Antibody replacements at a Tankyrase 2 interface

The starting design is an antibody Fv modelled against a largely helical fragment of Tankyrase 2.

Target: MDLWQFTPLHEAASKNRVEVCSLLLSYGADPTLLNCHNKSAIDLAPTPQLKERLAYEFKGHSLLQAAREADVTRIKKHLSLEMVNFKHPQTHETALVMFQI

Starting design: VH: QVQLVQSGAEVKKPGASVKVSCRASGYTSIGIFVSWVRQAPGQGLEWMGWILEVFGSPDYSQKLQGRVTMTTDTSTNTVYMELRTLQSDDTAVYYCARTAPSSDYPYYGNIMGVWGQGTTVTVSS VL: DVVMTQSPLSLPVTLGQPASISCRSSQSLLDSNGNTWLNWFQQGPGQSPRRLIYKASDRASGVPDRFSGSGSGTDFTLKISRVEAEDVGVYYCMQTYQYPLTFGGGTKVEIK

In silico complex, binder last:
Amino acid sequence: MDLWQFTPLHEAASKNRVEVCSLLLSYGADPTLLNCHNKSAIDLAPTPQLKERLAYEFKGHSLLQAAREADVTRIKKHLSLEMVNFKHPQTHETALVMFQI
Amino acid sequence: QVQLVQSGAEVKKPGASVKVSCRASGYTSIGIFVSWVRQAPGQGLEWMGWILEVFGSPDYSQKLQGRVTMTTDTSTNTVYMELRTLQSDDTAVYYCARTAPSSDYPYYGNIMGVWGQGTTVTVSS
Amino acid sequence: DVVMTQSPLSLPVTLGQPASISCRSSQSLLDSNGNTWLNWFQQGPGQSPRRLIYKASDRASGVPDRFSGSGSGTDFTLKISRVEAEDVGVYYCMQTYQYPLTFGGGTKVEIK
Repeated sequence: MDLWQFTPLHEAASKNRVEVCSLLLSYGADPTLLNCHNKSAIDLAPTPQLKERLAYEFKGHSLLQAAREADVTRIKKHLSLEMVNFKHPQTHETALVMFQI
Repeated sequence: QVQLVQSGAEVKKPGASVKVSCRASGYTSIGIFVSWVRQAPGQGLEWMGWILEVFGSPDYSQKLQGRVTMTTDTSTNTVYMELRTLQSDDTAVYYCARTAPSSDYPYYGNIMGVWGQGTTVTVSS
Repeated sequence: DVVMTQSPLSLPVTLGQPASISCRSSQSLLDSNGNTWLNWFQQGPGQSPRRLIYKASDRASGVPDRFSGSGSGTDFTLKISRVEAEDVGVYYCMQTYQYPLTFGGGTKVEIK
């Protein structure tokens, strides 16, 4: 069985565990990693809502991490109309708050 | 304002392939779904599938699985839909439709908020 | 698959009078957050579709307020309070709750 090549995010996404996916993403899980069947967690998500959430929160956390590191080049790379006010799903902090820390 | 411009009309023989392009102008949003919808003459709308533009992650309708490929070119804000092994009942107008721009999450409430002009594909022997 | 059933198939209307179109889904479109993933589109003759209503009752940008959507769970209605000549065309409901995305069969609105 190919279970060893599934990440926790693959499992959570395939089972539509939205809150678990959000938490895993906040700890740096990568929803684009491919399993042994060449499927990402985004691919395995069974609903449009979860697919969008995986993509949105991955980009949002990338922005927050760039802000935490004060990496202006990466902040500009991830910043957009949709991302500028991204809030951490658990703490509700924005990139601006992270940058100041 | 976002506009979607599709490639021009195509006439194909049965068994051929067609590749339709859909280019967005105005501005680009991350995580946006681009859908393909077709309409046979005198018929209703049929969802063919979509792709998350930035990630290149498509989902296809079961009916078309194996015959359709959707790809993206983020450098030009263009999405492509290729339909292979064309049959006469693939004659239709093919539309791309995109999530409307919004600062409000979740964006899937705005799916298919912006439509292209349509591309007529005629399959005849 | 979620089956979307529209009625009537054809709706002759009188200018200035109200019109009402029904859509029924084979399962609830209500998610756990209270959102209802039902859309309405209008396609005028020879034109691309345009979205009128999303989330069952929210009007899309630029849509006149004579259009309104309502409904819950599985039963949905699009109303036009006073029909104008530009309202002719085919109206479609569509669900975005789950794969595959599915349209209703359409309702043709035409002036008597």

All structures and binding effects here come from computer prediction, with nothing measured in a laboratory. Antibody residues are marked HC (heavy chain) or LC (light chain) and numbered sequentially along each chain; unmarked residues belong to the target.

The heavy chain makes most of the contacts. HC Phe55 lies against Thr32, Ile42, Ala55, Phe58 and Lys59, while HC Tyr105, HC Tyr107 and HC Tyr108 gather around Glu52 and Tyr56. CDR-H1 reaches Leu81 and Glu82, and CDR-L3 meets the stretch from Pro46 to Lys51.

1. Q: What does HC F33R, in CDR-H1, do to the starting design?
A: Predicted affinity decreases sharply. HC Phe33 rests against Glu52, whereas the mutant has no reliable pose. Arginine could in principle pair with glutamate, but the site seems to prefer a flat, uncharged ring.

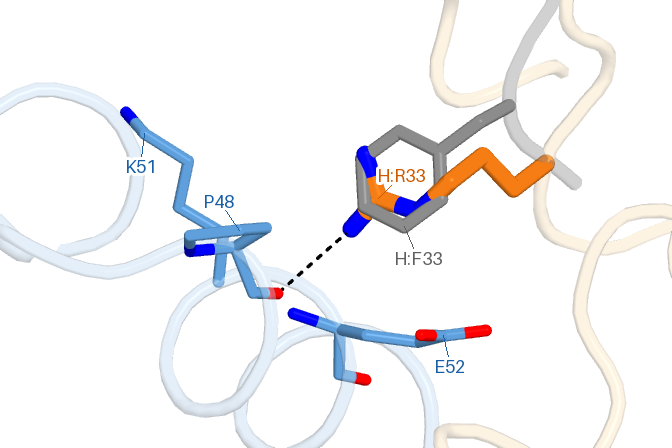
HC F33R near Pro48, Lys51 and Glu52, with the old side chain gray, the new one orange and target residues blue. Only one of the repeated predictions is pictured each time, with dashes for its possible hydrogen bonds; the text goes by what most predictions agree on, which may be fewer bonds.

2. Q: How does HC S57I fare in CDR-H2?
A: It scores far below the starting design. HC Ser57 hydrogen-bonds to Asp43, and with isoleucine the complex cannot be placed confidently. A bulkier side chain with no hydroxyl probably suits this polar spot poorly.

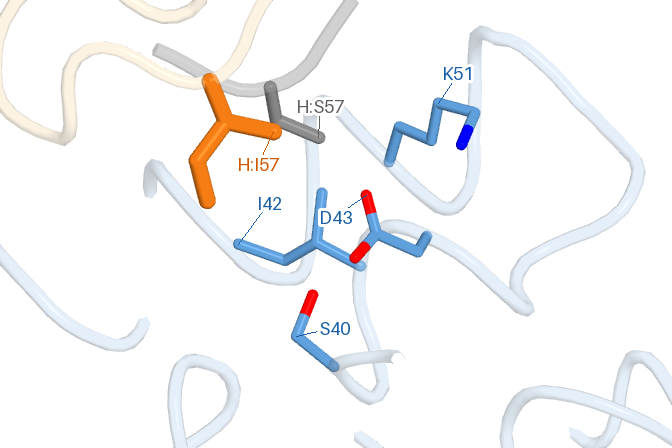
HC S57I with Ser40, Ile42, Asp43 and Lys51.

3. Q: What follows from HC Y27A in CDR-H1?
A: Predicted affinity increases, and this becomes the working design. HC Tyr27 leans on Leu81, which alanine only grazes. HC Ser29 loses its hydrogen bond to Glu82, while the HC Asn110 backbone gains one to Glu52. Removing the ring may let the loops settle differently.

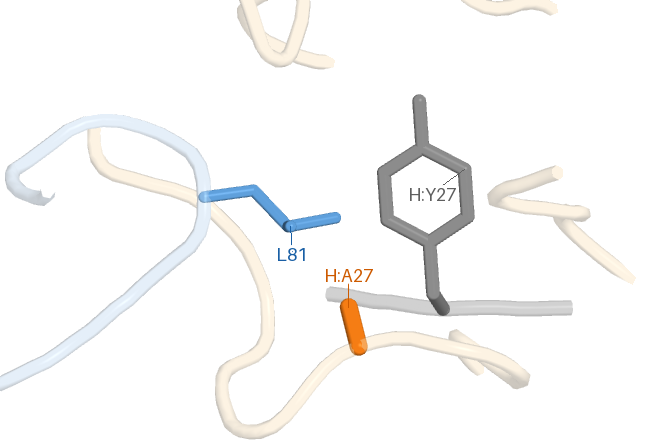
HC Y27A beside Leu81.

4. Q: What happens with HC D59V + LC Y97I?
A: The pair is expected to reduce affinity greatly. In the working design, HC Asp59 of CDR-H2 forms a salt bridge with Lys51, and the backbone of LC Tyr97 in CDR-L3 bonds to Gln49. The mutant yields no dependable pose. Valine cannot keep the salt bridge, but the effects of the two replacements cannot be separated.

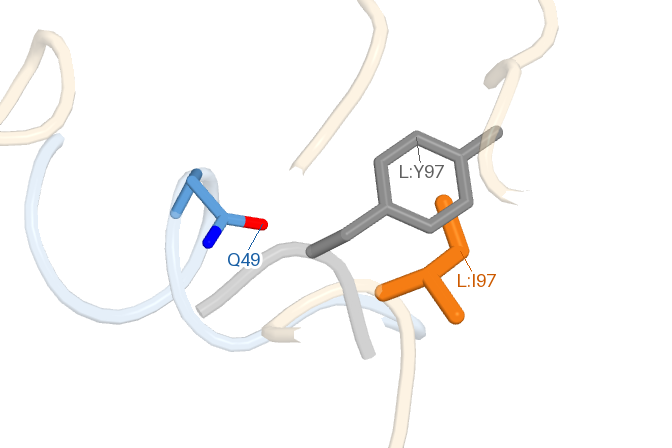
LC Y97I beside Gln49.

5. Q: How does HC R98F, at the base of CDR-H3, compare?
A: It is far inferior by the score. HC Arg98 makes a salt bridge with Glu82, and the mutant's placement is uncertain. Phenylalanine removes that charge pairing and might also disturb the loop's footing.

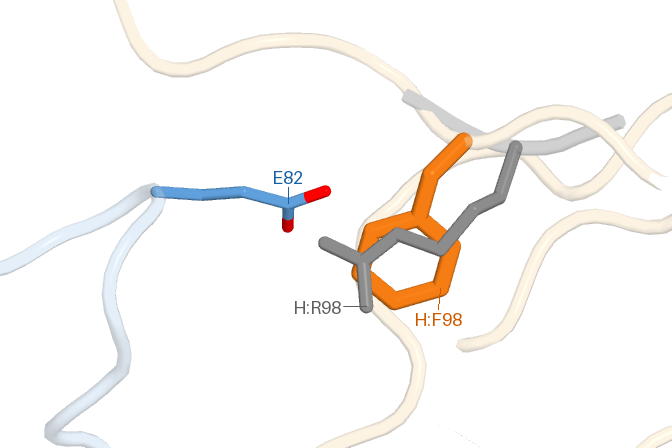
HC R98F beside Glu82.

6. Q: What is the effect of LC Y99T in CDR-L3?
A: Predicted affinity decreases. LC Tyr99 covers Thr47 and Pro48, while threonine keeps no lasting contact. HC Phe33 picks up Pro48, but HC Leu52 and HC Asp59 let go of Lys51, breaking the salt bridge. Threonine seems too short to replace a ring lying on proline.

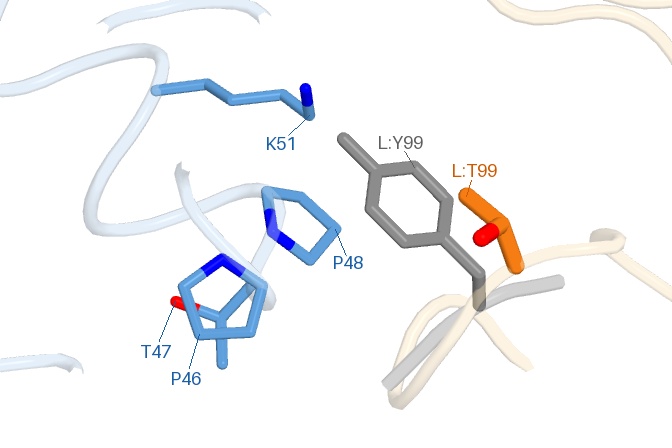
LC Y99T with Pro46, Thr47, Pro48 and Lys51.

7. Q: Where does HC G31H, in CDR-H1, land?
A: It scores below the working design. HC Gly31 only brushes Glu82; histidine presses against Ala55, Tyr56 and Lys59 and bonds to the Tyr56 backbone. Other contacts form too, but HC Arg98 loses its salt bridge, HC Ile32 leaves Tyr56 and HC Val54 leaves Lys59. The added bulk may displace more useful interactions than it creates.

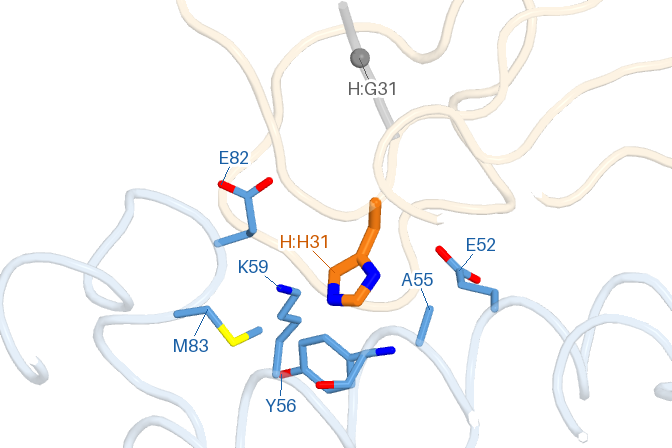
HC G31H with Glu52, Ala55, Tyr56, Lys59, Glu82 and Met83, the old binder laid onto the new pose.

8. Q: What does HC F33K do?
A: A large reduction in affinity is expected. HC Phe33 now contacts both Lys51 and Glu52, and lysine leaves the binding mode unresolved. Like arginine, it removes the ring and would bring positive charge near Lys51, either of which could be costly.

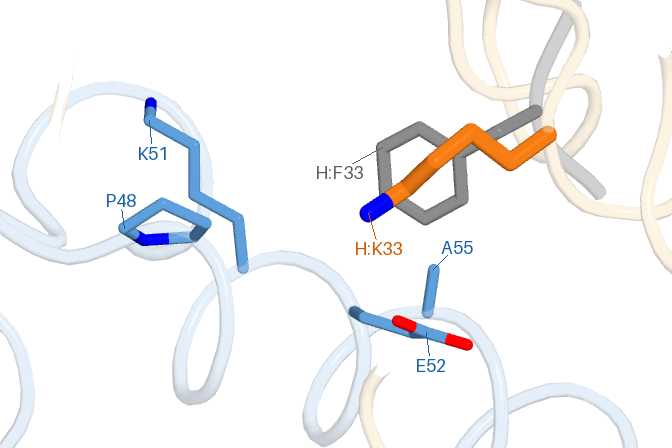
HC F33K with Pro48, Lys51, Glu52 and Ala55.

9. Q: How does HC S103T, in CDR-H3, perform?
A: It scores above the working design and is carried forward with HC Y27A. HC Ser103 hardly reaches Asn85; threonine packs against Leu81 and bonds to Asn85 through its backbone. HC Tyr105 gains contacts with Asn85 and the Lys87 backbone, and the HC Ser57 backbone bonds to Lys51, although the HC Val54 and HC Asn110 contacts lapse. The extra methyl group plausibly seats the loop against Leu81.

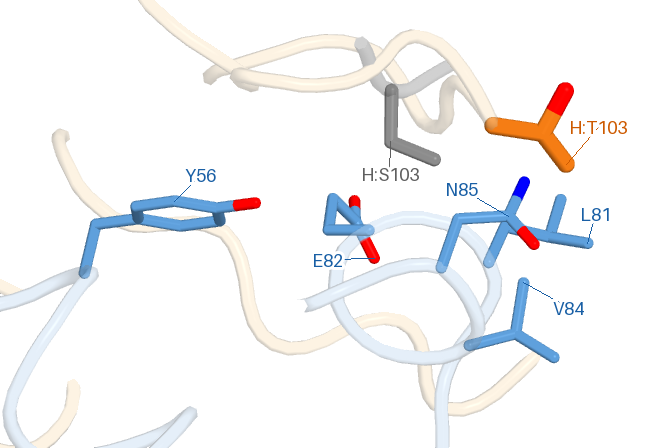
HC S103T with Tyr56, Leu81, Glu82, Val84 and Asn85.

10. Q: What does LC Y99T do in this background?
A: Predicted affinity decreases steeply. LC Tyr99 spans Pro46, Thr47 and Pro48, whereas threonine just skims Pro48. HC Glu53 gains a salt bridge to Lys59, but HC Asp59 again loses its own to Lys51, and the HC Ser57 backbone bond goes too. The ring may help hold neighbouring CDR-H2 in position.

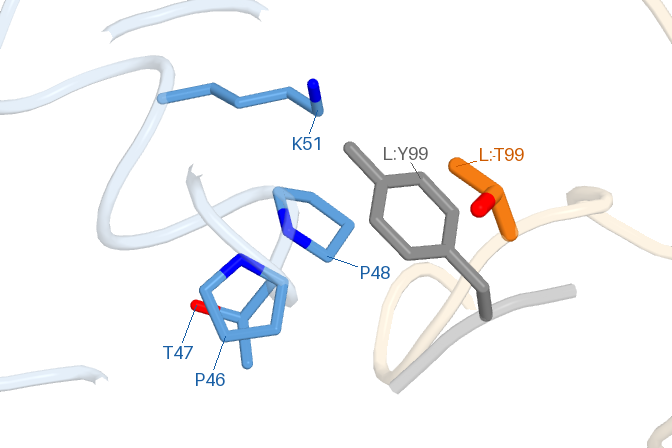
LC Y99T with Pro46, Thr47, Pro48 and Lys51.

11. Q: What comes of HC S29R in CDR-H1?
A: The mutant is greatly inferior by the score. HC Ser29 hydrogen-bonds to Glu82 in the current working design, and no trustworthy pose emerges with arginine. Despite its complementary charge, it may be too long for the space.

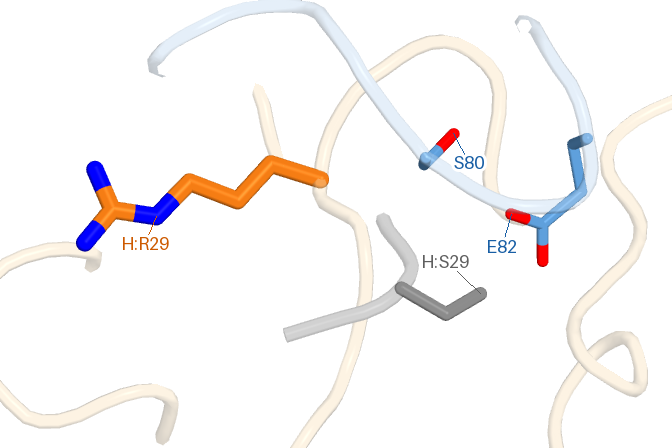
HC S29R with Ser80 and Glu82, the mutant laid onto the earlier design's pose.

12. Q: How does HC S102V fare in CDR-H3?
A: It is expected to reduce affinity substantially. HC Ser102 and Glu82 share a hydrogen bond between their backbones, while valine has no stable contact. Neighbouring HC Thr103 also loses Leu81 and Asn85. A purely hydrophobic side chain may change the loop's shape.

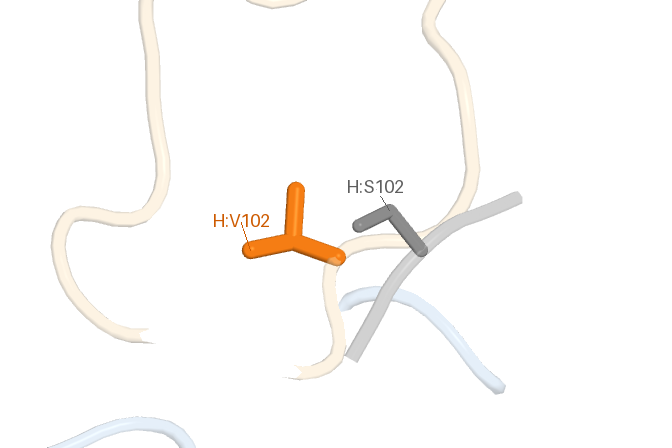
HC S102V, with no target residue close enough to be drawn.

13. Q: What does HC F33K do with HC Thr103 present?
A: It scores far below the working design. The ring's contacts with Lys51 and Glu52 again give way to an uncertain pose, so the CDR-H3 change does not appear to compensate.

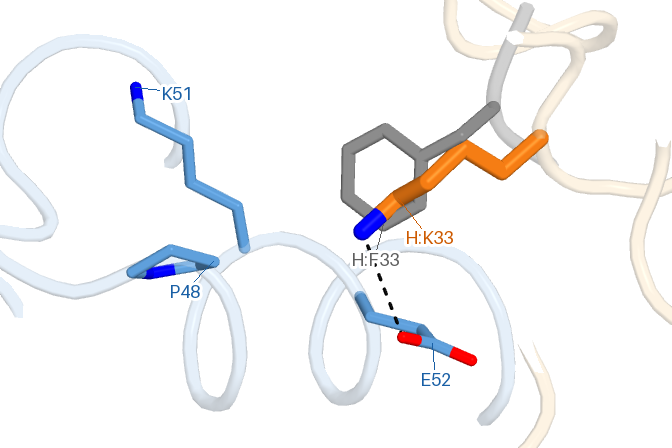
HC F33K with Pro48, Lys51 and Glu52.

14. Q: What is the result of HC F33Y + LC Y97N?
A: Predicted affinity decreases greatly. HC Tyr33 keeps Glu52 but trades Lys51 for Pro48, and LC Asn97 lacks the backbone bond that tyrosine makes to Gln49. HC Tyr105 also leaves Asn85 and Phe86. Either the added hydroxyl or the lost light-chain ring could be responsible.

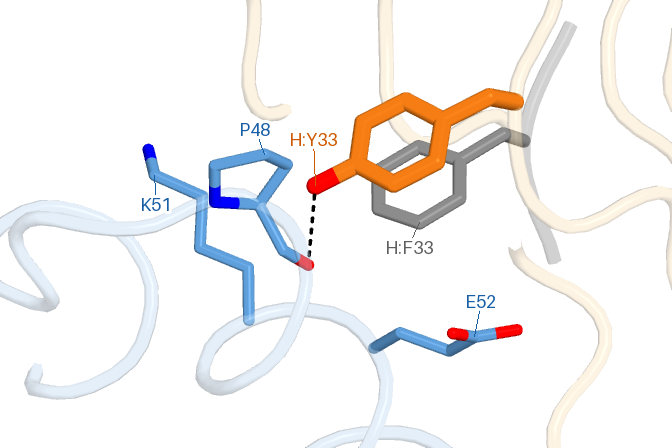
HC F33Y with Pro48, Lys51 and Glu52.

15. Q: How does HC T103F compare?
A: It is inferior by the score. Phenylalanine holds neither of threonine's contacts, with Leu81 and Asn85, and HC Tyr105 slips off Asn85 and Phe86. With threonine ahead of both serine and phenylalanine, the position appears to favor modest bulk.

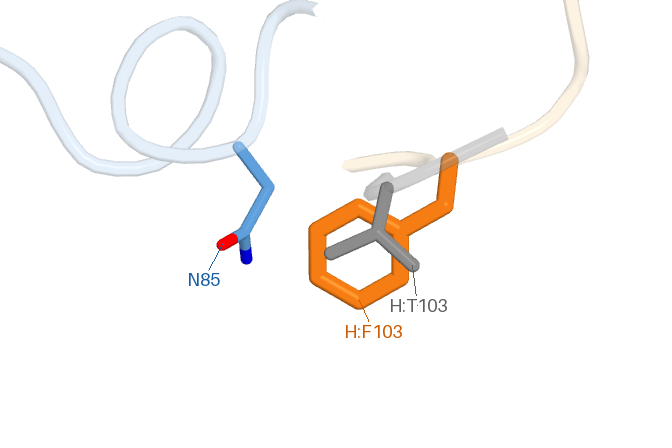
HC T103F beside Asn85, the old binder laid onto the new pose.

16. Q: What happens with HC V54D + S102T?
A: The pair is expected to enhance affinity and joins the working design. In CDR-H2, HC Val54 has no persistent contact, whereas aspartate packs against Lys59 and forms a salt bridge with it. HC Thr102 gives up serine's backbone bond to Glu82, only grazing it and Leu81, and HC Tyr108 loses a hydrogen bond to Glu57. The salt bridge is a plausible source of the gain, but neither replacement is tested alone. Threonine resembles valine in shape, so its hydroxyl may explain why it is tolerated here.

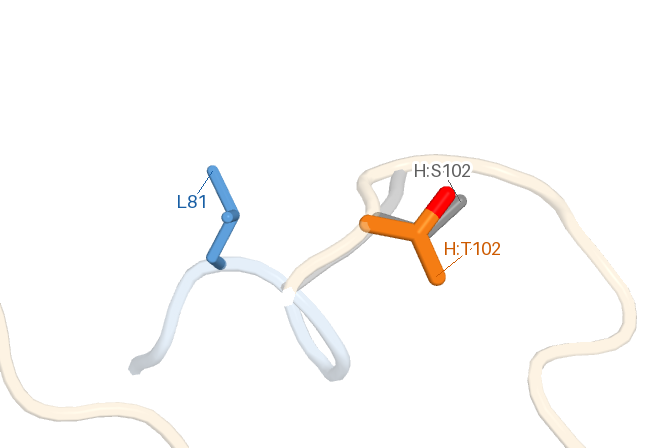
HC S102T beside Leu81.

The best design overall carries HC Y27A + V54D + S102T + S103T. It scores far above the starting design, and its predicted interface is moderately confident.

Final design: VH: QVQLVQSGAEVKKPGASVKVSCRASGATSIGIFVSWVRQAPGQGLEWMGWILEDFGSPDYSQKLQGRVTMTTDTSTNTVYMELRTLQSDDTAVYYCARTAPTTDYPYYGNIMGVWGQGTTVTVSS VL: DVVMTQSPLSLPVTLGQPASISCRSSQSLLDSNGNTWLNWFQQGPGQSPRRLIYKASDRASGVPDRFSGSGSGTDFTLKISRVEAEDVGVYYCMQTYQYPLTFGGGTKVEIK

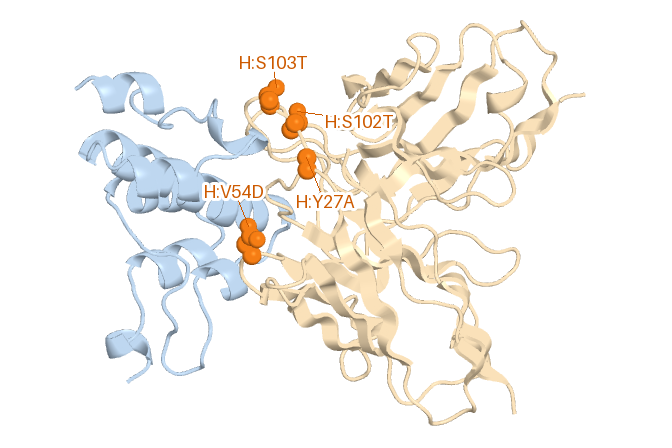
The whole final complex, with the target pale blue, the binder pale orange and side chains that differ from the start as orange spheres.

Against this target, the predictions favor aromatic packing along the surface from Pro46 to Lys59, with polar partners alongside. HC Phe33 suits Lys51 and Glu52, and LC Tyr99 suits Pro46 to Pro48. HC Trp50, HC Phe55 and the CDR-H3 tyrosines also carry the interface, though they are never varied. The target's lysines are met by acids, HC Asp59 for Lys51 and HC Asp54 for Lys59, and the CDR-L3 backbone bonds to Gln49; these assignments are less certain because they are tested only in paired replacements.

The predictions also favor small side chains in several places: serine at HC 57 for Asp43, alanine at HC 27, serine at HC 29, glycine at HC 31, serine or threonine at HC 102, and threonine at HC 103 for Leu81 and Asn85. They argue against positive charge at HC 29 or HC 33, hydrophobic replacements at HC 57, HC 102 or HC Arg98, added rings at HC 31 or HC 103, and shortening LC Tyr99.